# Refining a minibinder against an HTH cro/C1-type protein

The starting design is a helical minibinder of 84 residues. Its target is an HTH cro/C1-type domain-containing protein from Acetobacteraceae.

Target sequence: MKERFARLGPTRAIDRVASGLPAVFALRTTLDPTPLKTIDATEALARRGLSMLRAKRLTEDLLEGHRVFAELPAVEDERAFISDMAACGIAAVLIRRDVPVDVRALRERLNLTREQFAICYGLEVETLRNWETGKREPDTTARSYLRAIASAPEAVELAYAMPAD

Starting design: MSRSEIINEVERRIEEALKGRELWPEMVKDDEAEDAIMPIIFGLYDRYVGEGLSDEELIARVTREALVRIRRLLADFVREKRAQ

Modelled complex:
């Protein structure tokens, strides 16, 4: 199949990273007065494996104030990407879908027994024991909930205690 | 002006010059075409940014030279679409 554009060759190729892991980031503009550097952001996204068209579309959505979720095929360094985005006026938050949660470490950091942790967060003590001993692994929903607890334990405790309306 | 501001203005001038040309709207929505267009602009910016030009001189130079290359790209794009 004939390459449509190969003979025109770009003056400078996009310097795509050689290796990296897939990652998903939530992106939003900051409230900081730093101007949004849309071209620099587009290039930084493209370096992590997006087409220029997709990267431009994401940055245009950001400029319009929309929430953006970027699925990046190849992130070489999560902190470097976050820093590159911040330099462009974009806050990037990694969505950690594949990170296992150490349930024992989480509970111990909060200074809670299994029974107390179960009460605080609406879980069963036997389920917690199975997760901590490795007899069972948390499913996706449970892992998401555990990660929310890990990130904001007081807020989640309060949210669980509030009436659902 | 920042790099992004200069390149955004270059893109605006390119769009103005090429709006109404056959298949230009289709080309700017094509992944391969955008992956070719932007490196041309980036490379021309990089070539001239250190030469002490004013912002307007830089924008005009990059736009002029980018249009030469992008018009050729568009002609090839049109030819390839007609062959499909």
């Amino acid at each position: 199949m004939k390459e449509r554009f190969a003979r025109l060759g770009p003056t400078r190729a996009i310097d795509r990273v050689a290796s990296g892991l897939p990652a998903v980031f939530a992106l939003r503009t900051t409230l900081d007065p730093t101007p949004l550097k849309t071209i620099d952001a587009t290039e930084a996204l493209a370096r992590r494996g997006l087409s220029m068209l997709r990267a431009k579309r994401l940055t245009e959505d950001l400029l319009e104030g929309h929430r953006v979720f970027a699925e990046l095929p190849a992130v070489e360094d999560e902190r470097a990407f976050i820093s590159d985005m911040a330099a462009c006026g974009i806050a990037a938050v990694l969505i950690r879908r594949d990170v296992p949660v150490d349930v024992r470490a989480l509970r111990e950091r909060l200074n809670l027994t299994r029974e107390q942790f179960a009460i605080c967060y609406g879980l069963e003590v036997e389920t917690l024991r199975n997760w901590e001993t490795g007899k069972r692994e948390p499913d996706t929903t449970a892992r998401s909930y555990l990660r929310a607890i890990a990130s904001a334990p007081e807020a989640v405790e309060l949210a669980y205690a509030m009436p659902a309306d | 002006m920042s790099r992004s501001e200069i390149i955004n203005e270059v893109e605006r001038r390119i769009e103005e010059a090429l709006k109404g040309r056959e298949l230009w709207p289709e080309m700017v929505k094509d992944d391969e075409a955008e992956d070719a267009i932007m490196p041309i602009i980036f490379g021309l910016y990089d070539r001239y940014v250190g030469e002490g030009l004013s912002d307007e001189e830089l924008i005009a130079r990059v736009t002029r030279e980018a249009l030469v290359r992008i018009r050729r790209l568009l002609a090839d794009f049109v030819r390839e679409k007609r062959a499909q």

All structures and outcomes here come from computational prediction, with nothing measured.

The binder's helix 1 sits against target K37 to D40, with salt bridges to target D40, E43 and K56. Helix 3 covers target M52 and L53 and presents acidic side chains to target R4, R12, R16 and K56. Helix 4 reaches target R4, F5 and L8. Each step mutates the working design, the best so far, and is compared with it.

## 1. D46Y and D76E

Together, D46Y and D76E rank far lower. In helix 3, tyrosine cannot replace the salt bridge from D46 to target R12, and the model finds no reliable placement for the variant. Binder D76, in helix 4, has no steady contact to lose, making D46Y the likelier cause. Both are dropped.

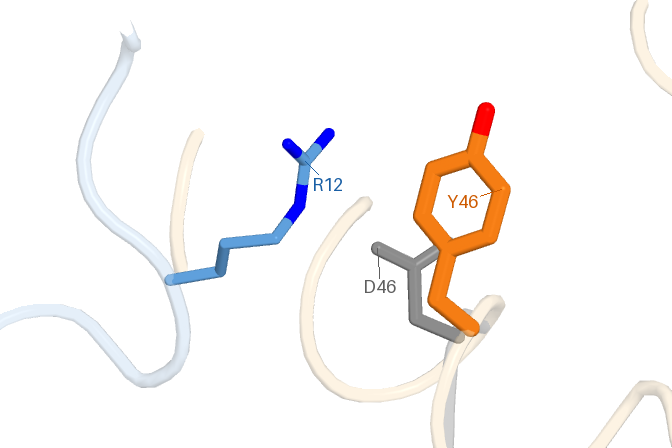
D46Y near target R12, overlaid on the earlier pose, with the old side chain gray, the new one orange and target residues blue. In every panel, a dashed line is a polar contact in that particular model; a bond that most other predictions lack is treated as absent in the text.

## 2. S4N and K29L

S4N with K29L leaves the ranking about level, so neither is kept. Like serine, asparagine in helix 1 rests against target K37 and I39, though its backbone hydrogen bonds shift from target I39 and D40 to T38 and I39. Binder position 29, in helix 2, stays peripheral.

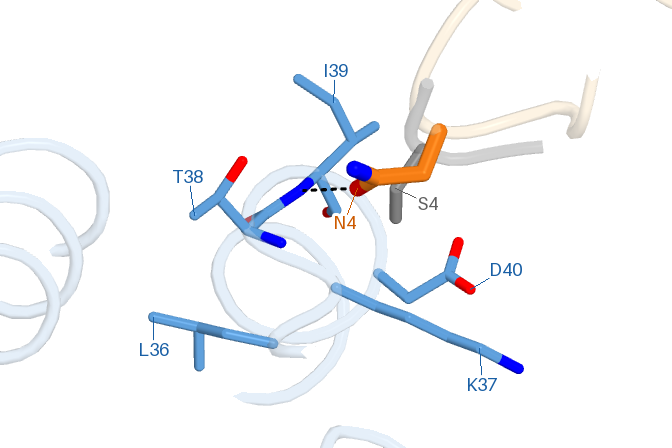
S4N beside target L36 to D40.

## 3. D31E and E32A

The pair D31E and E32A is expected to help. In helix 3, the longer E31 trades a hydrogen bond to target S51 for packing against S51 and L53. Alanine gives up E32's salt bridge to target R4 and its contact with F5. The added reach may outweigh those losses, but neither mutation is tested alone. Both enter the working design.

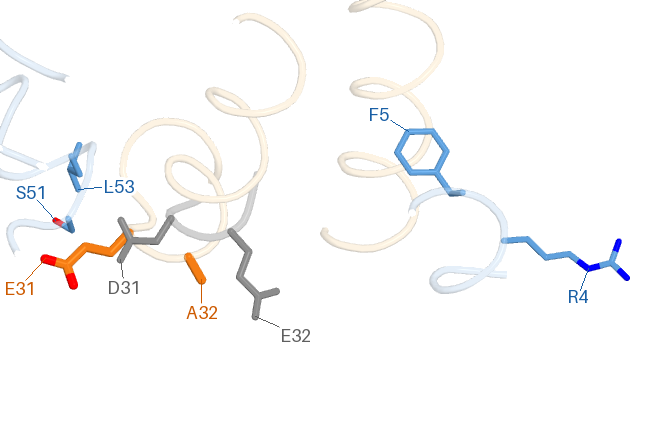
D31E and E32A with target R4, F5, S51 and L53.

## 4. F42L

F42L makes the design far less likely to bind, by the model. The helix 3 phenylalanine nestles among target R12, I39, E43 and M52, whereas the leucine variant has no dependable pose. In this background, the smaller side chain probably leaves too much of that surface uncovered. F42 stays.

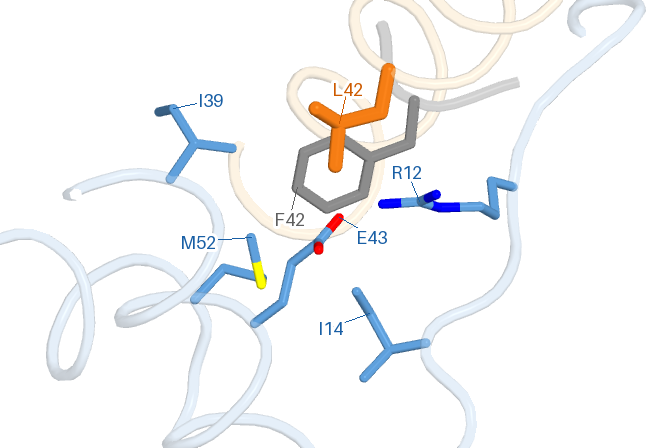
F42L among target R12, I14, I39, E43 and M52.

## 5. R3L and D30N

With R3L and D30N, the design ranks far lower. Leucine removes the helix 1 charge that pairs with target D40 and E43, and the binder's placement becomes uncertain. Binder D30, in a loop, only grazes target L53, so suspicion falls mainly on R3L. Neither is retained.

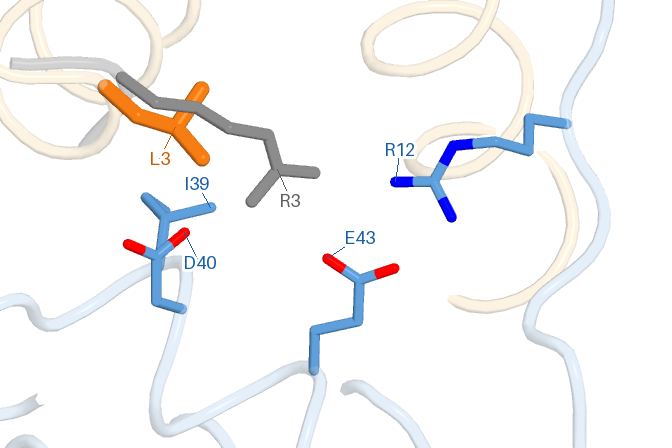
R3L overlaid on the earlier pose, near target R12, I39, D40 and E43.

## 6. E34D, F42R and D46P

Combining E34D, F42R and D46P in helix 3 is expected to hurt badly. No convincing pose emerges, and any of them could be responsible. Aspartate shortens the reach to target K56, arginine brings positive charge near target R12, and proline removes the salt bridge to R12 while tending to disrupt helices. All are discarded.

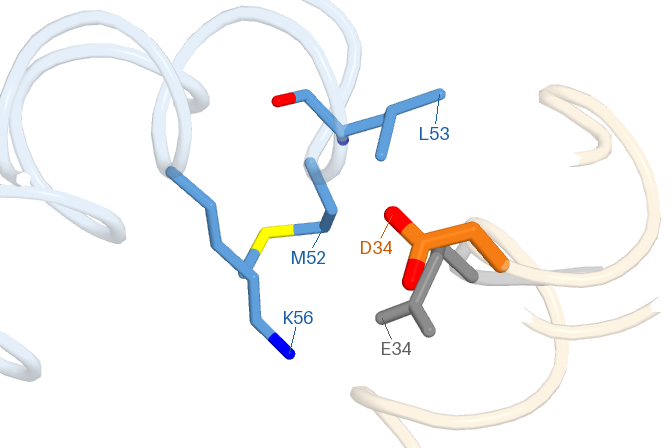
E34D overlaid on the earlier pose, beside target M52, L53 and K56.

## 7. S4F, N8Y and K29M

The model rates S4F, N8Y and K29M together as far less likely to bind, and cannot place the variant reliably. Binder S4 and N8 hydrogen-bond to the target stretch from T38 to D40, where aromatic rings may be too bulky. Binder K29 only skims target L53 and R57. The working design stands.

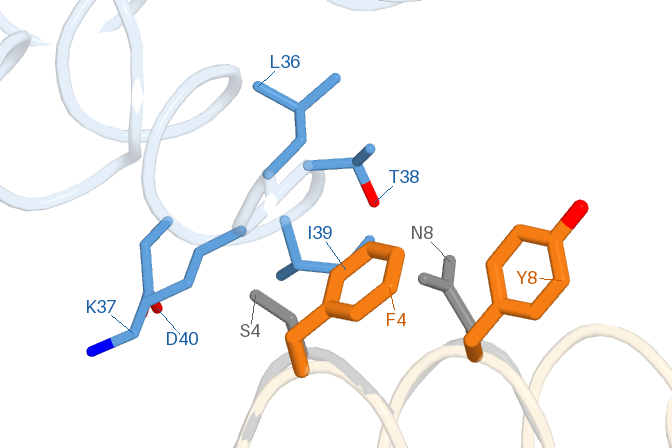
S4F and N8Y overlaid on the earlier pose, along target L36 to D40.

## 8. S4E, E11D and E31D

S4E, E11D and E31D send the ranking far lower and are set aside. With the pose uncertain, the old contacts offer the only clues. Binder E4 would put negative charge near target D40, D11 has less reach toward target K56, and D31 reverses part of step 3.

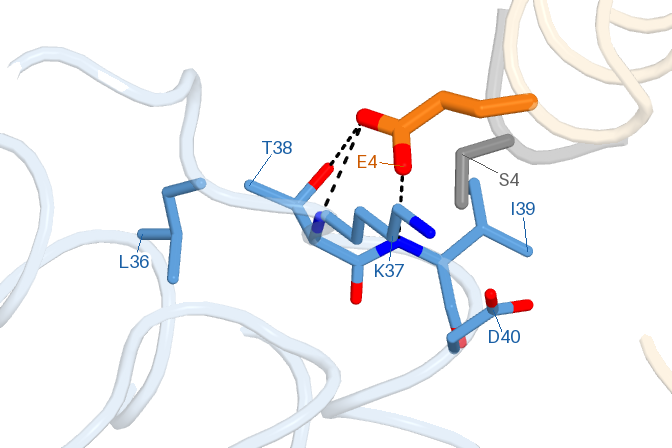
S4E next to target L36 to D40.

## 9. E34Y

E34Y on its own ranks higher. The helix 3 glutamate touches target L53 and forms a salt bridge with K56. Tyrosine lies against target M52, L53 and K56 and hydrogen-bonds to that lysine. The ring probably suits this patch because it covers nonpolar surface while the residue still offers a polar partner. Y34 is carried forward.

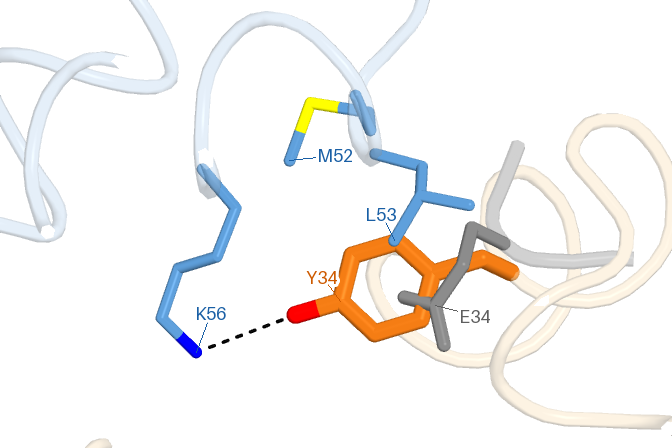
E34Y against target M52, L53 and K56.

## 10. A36V

A36V is expected to make little difference. Alanine and valine both contact target F5 from helix 3, and the extra methyl groups find no new partner. The working design keeps A36.

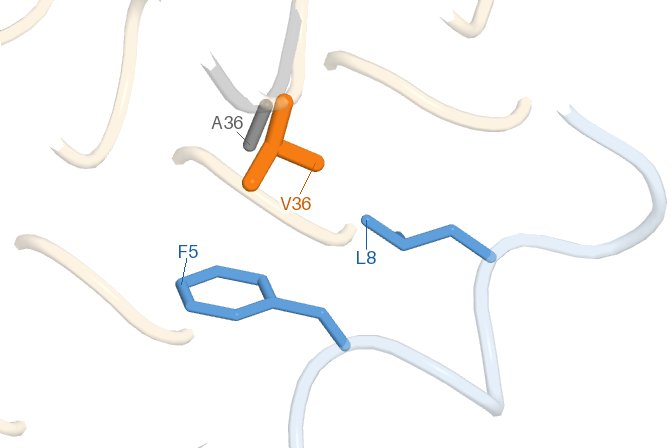
A36V near target F5 and L8.

## 11. R3E

The charge reversal R3E is expected to hurt greatly. The salt bridges to target D40 and E43 disappear, and glutamate instead hydrogen-bonds to target T38 and I39, whose backbone binder S4 no longer holds. New packing elsewhere apparently cannot compensate. Alongside step 5, this suggests the acidic patch favors a positive partner, and R3 remains.

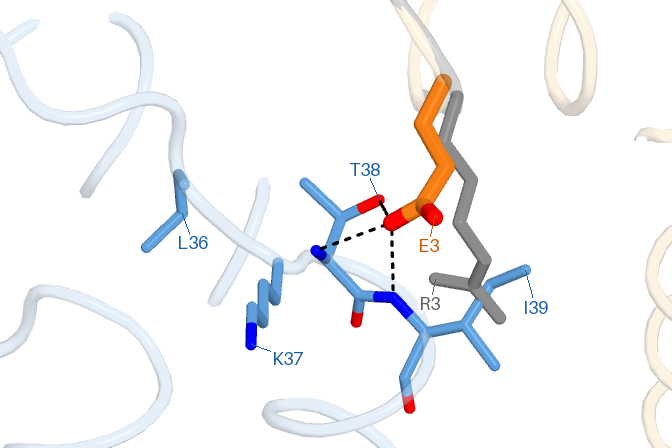
R3E near target L36 to I39, with the old binder overlaid on the new pose.

## 12. E11D, V28A and F42Y

A variant with E11D, V28A and F42Y ranks lower and is not adopted. Binder Y42 keeps the phenylalanine's packing partners, and position 28 in helix 2 is marginal either way. The shorter D11 loses its salt bridge to target K56, a plausible cause, though the added hydroxyl on Y42 could also carry a cost.

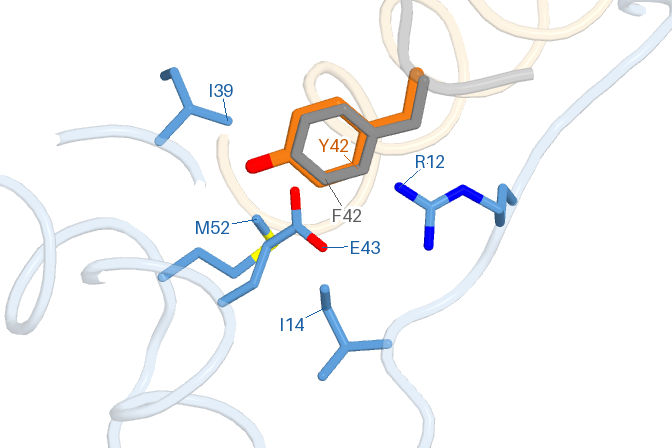
F42Y among target R12, I14, I39, E43 and M52.

## 13. F42H and L73F

By the model, F42H with L73F is much less likely to bind. Histidine gains a hydrogen bond to target E43 but lets go of the nonpolar I14, I39 and M52. In helix 4, F73 keeps target L8 and loses F5. Reduced hydrophobic packing at either site may explain the drop, and neither mutation is kept.

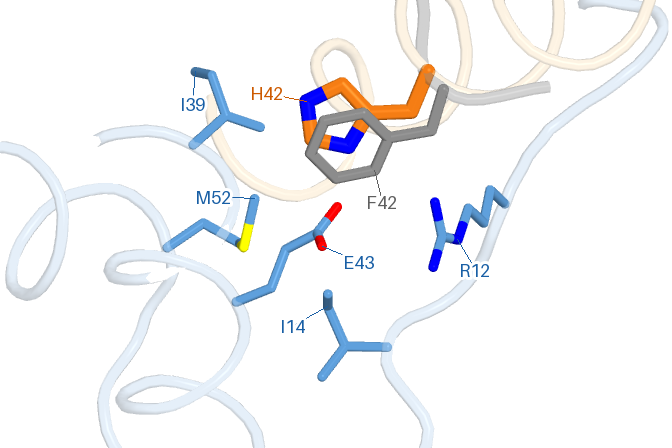
F42H with target R12, I14, I39, E43 and M52.

## 14. A32M

The ranking hardly moves with A32M. Alanine just brushes target F5, and methionine finds no lasting partner. A salt bridge appears between binder D76 and target R4 without evident benefit, so A32 stays.

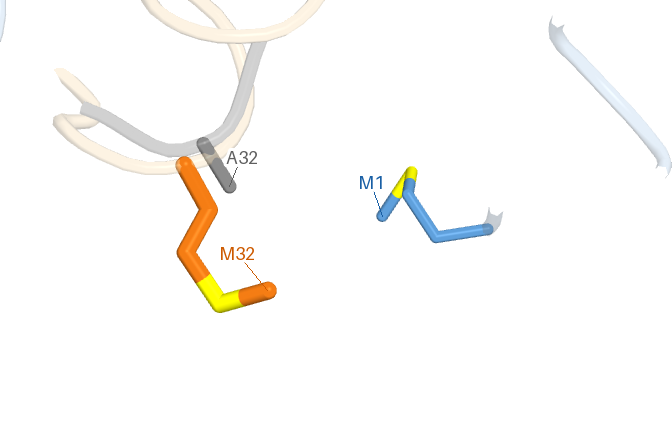
A32M near target M1.

## 15. S4F, D30I and R72W

S4F, D30I and R72W are expected to hurt severely, and the variant has no trustworthy pose. Binder D30 and R72 make only glancing contact with target L53 and R7, whereas S4 hydrogen-bonds to the target backbone. As in step 7, a ring there may crowd helix 1, although S4F is never isolated. All are rejected.

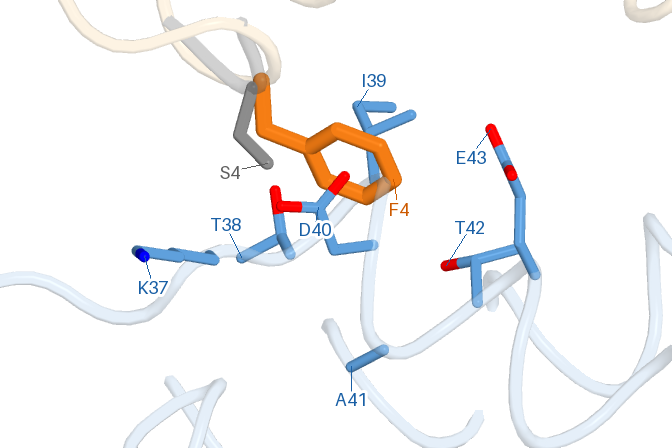
S4F overlaid on the earlier pose, beside target K37 to E43.

## 16. A32E and P39F

With A32E and P39F, the design is about as likely to bind as before, by the model. Binder E32 now touches target M1 and K2. In helix 3, F39 preserves proline's backbone hydrogen bond to target R12 and extends its packing from A13 to R12, I14 and M52. The added contacts do not explain the flat result, and neither mutation goes forward.

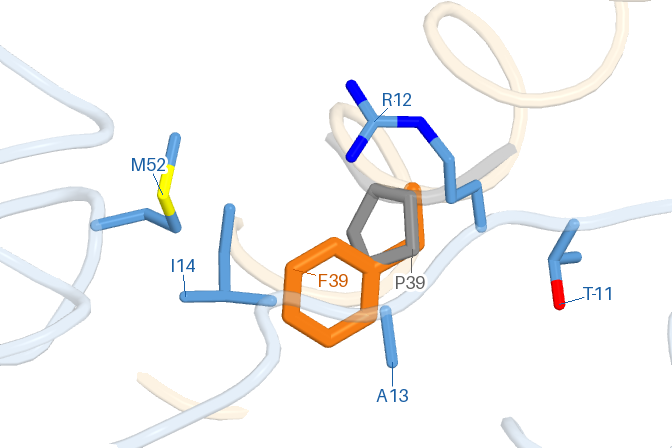
P39F beside target T11 to I14 and M52.

## 17. K29N, P39Y and F42L

K29N, P39Y and F42L together rank higher and join the working design. Binder N29 turns a faint contact with target R57 into a hydrogen bond. Y39 retains the backbone bond to target R12 and covers R12, A13 and M52, while L42 scarcely reaches the phenylalanine's former partners.

F42L alone ranks far lower in step 4, so context matters. Y39 may take over the packing on target R12 and M52, but the individual contributions are not separated.

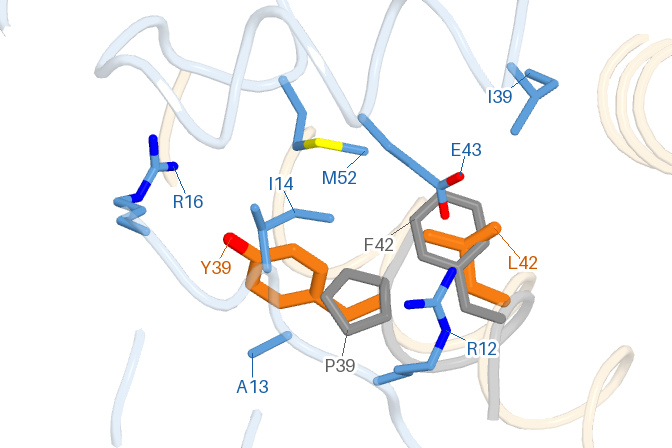
P39Y and F42L with target R12, A13, I14, R16, I39, E43 and M52.

## 18. N29Q, L73I and E80K

N29Q, L73I and E80K are expected neither to help nor to hurt appreciably. Binder Q29 loses the hydrogen bond to target R57, I73 leaves target F5 and L8, and K80 gives up a salt bridge to target R4. The level result suggests these contacts contribute little here. The working design is unchanged.

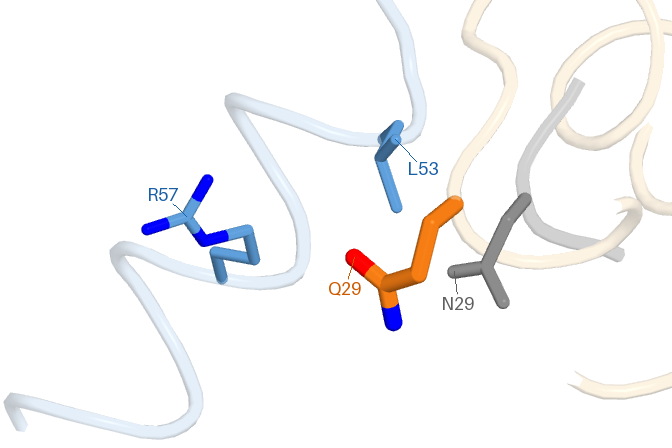
N29Q near target L53 and R57.

## The final design and what the target favors

The best design comes from step 17. It carries K29N, D31E, E32A, E34Y, P39Y and F42L, ranks far higher than the start, and has a confidently predicted interface.

Final design: MSRSEIINEVERRIEEALKGRELWPEMVNDEAAYDAIMYIILGLYDRYVGEGLSDEELIARVTREALVRIRRLLADFVREKRAQ

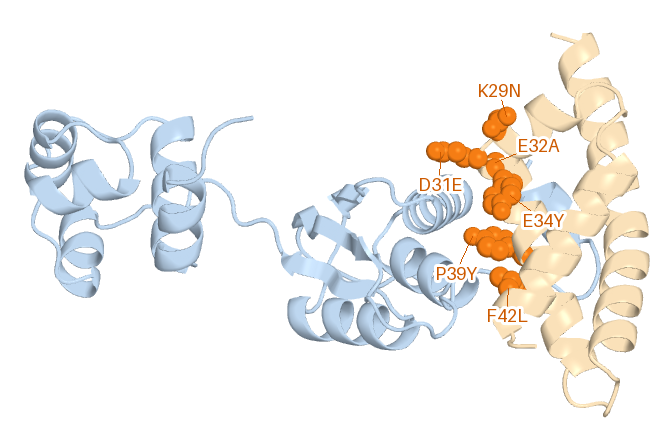
The final complex, with the target pale blue, the binder pale orange and side chains that differ from the start as orange spheres.

On binder helix 1, the predictions favor a positive residue at position 3 facing target D40 and E43, and a small polar one at position 4 to bond with the target backbone. N8 near target T38 and the longer acid E11 near target K56 also look worth preserving, though that evidence comes from combined mutations.

On helix 3, they favor broad packing around target M52 and L53, most clearly from tyrosine at binder position 34, with E31 and A32 favored as a pair. An aromatic ring at position 39 or 42 appears needed to cover target R12 and M52. The best design also retains the acids D35 and D46 opposite target R16 and R12. Binder positions 32, 36, 73 and 80 seem more tolerant.

The predictions argue against reversing the charge of binder R3 or shrinking F42 without support elsewhere. Less directly, they discourage bulk or negative charge at position 4, histidine or arginine at 42, and losing the acid at 46.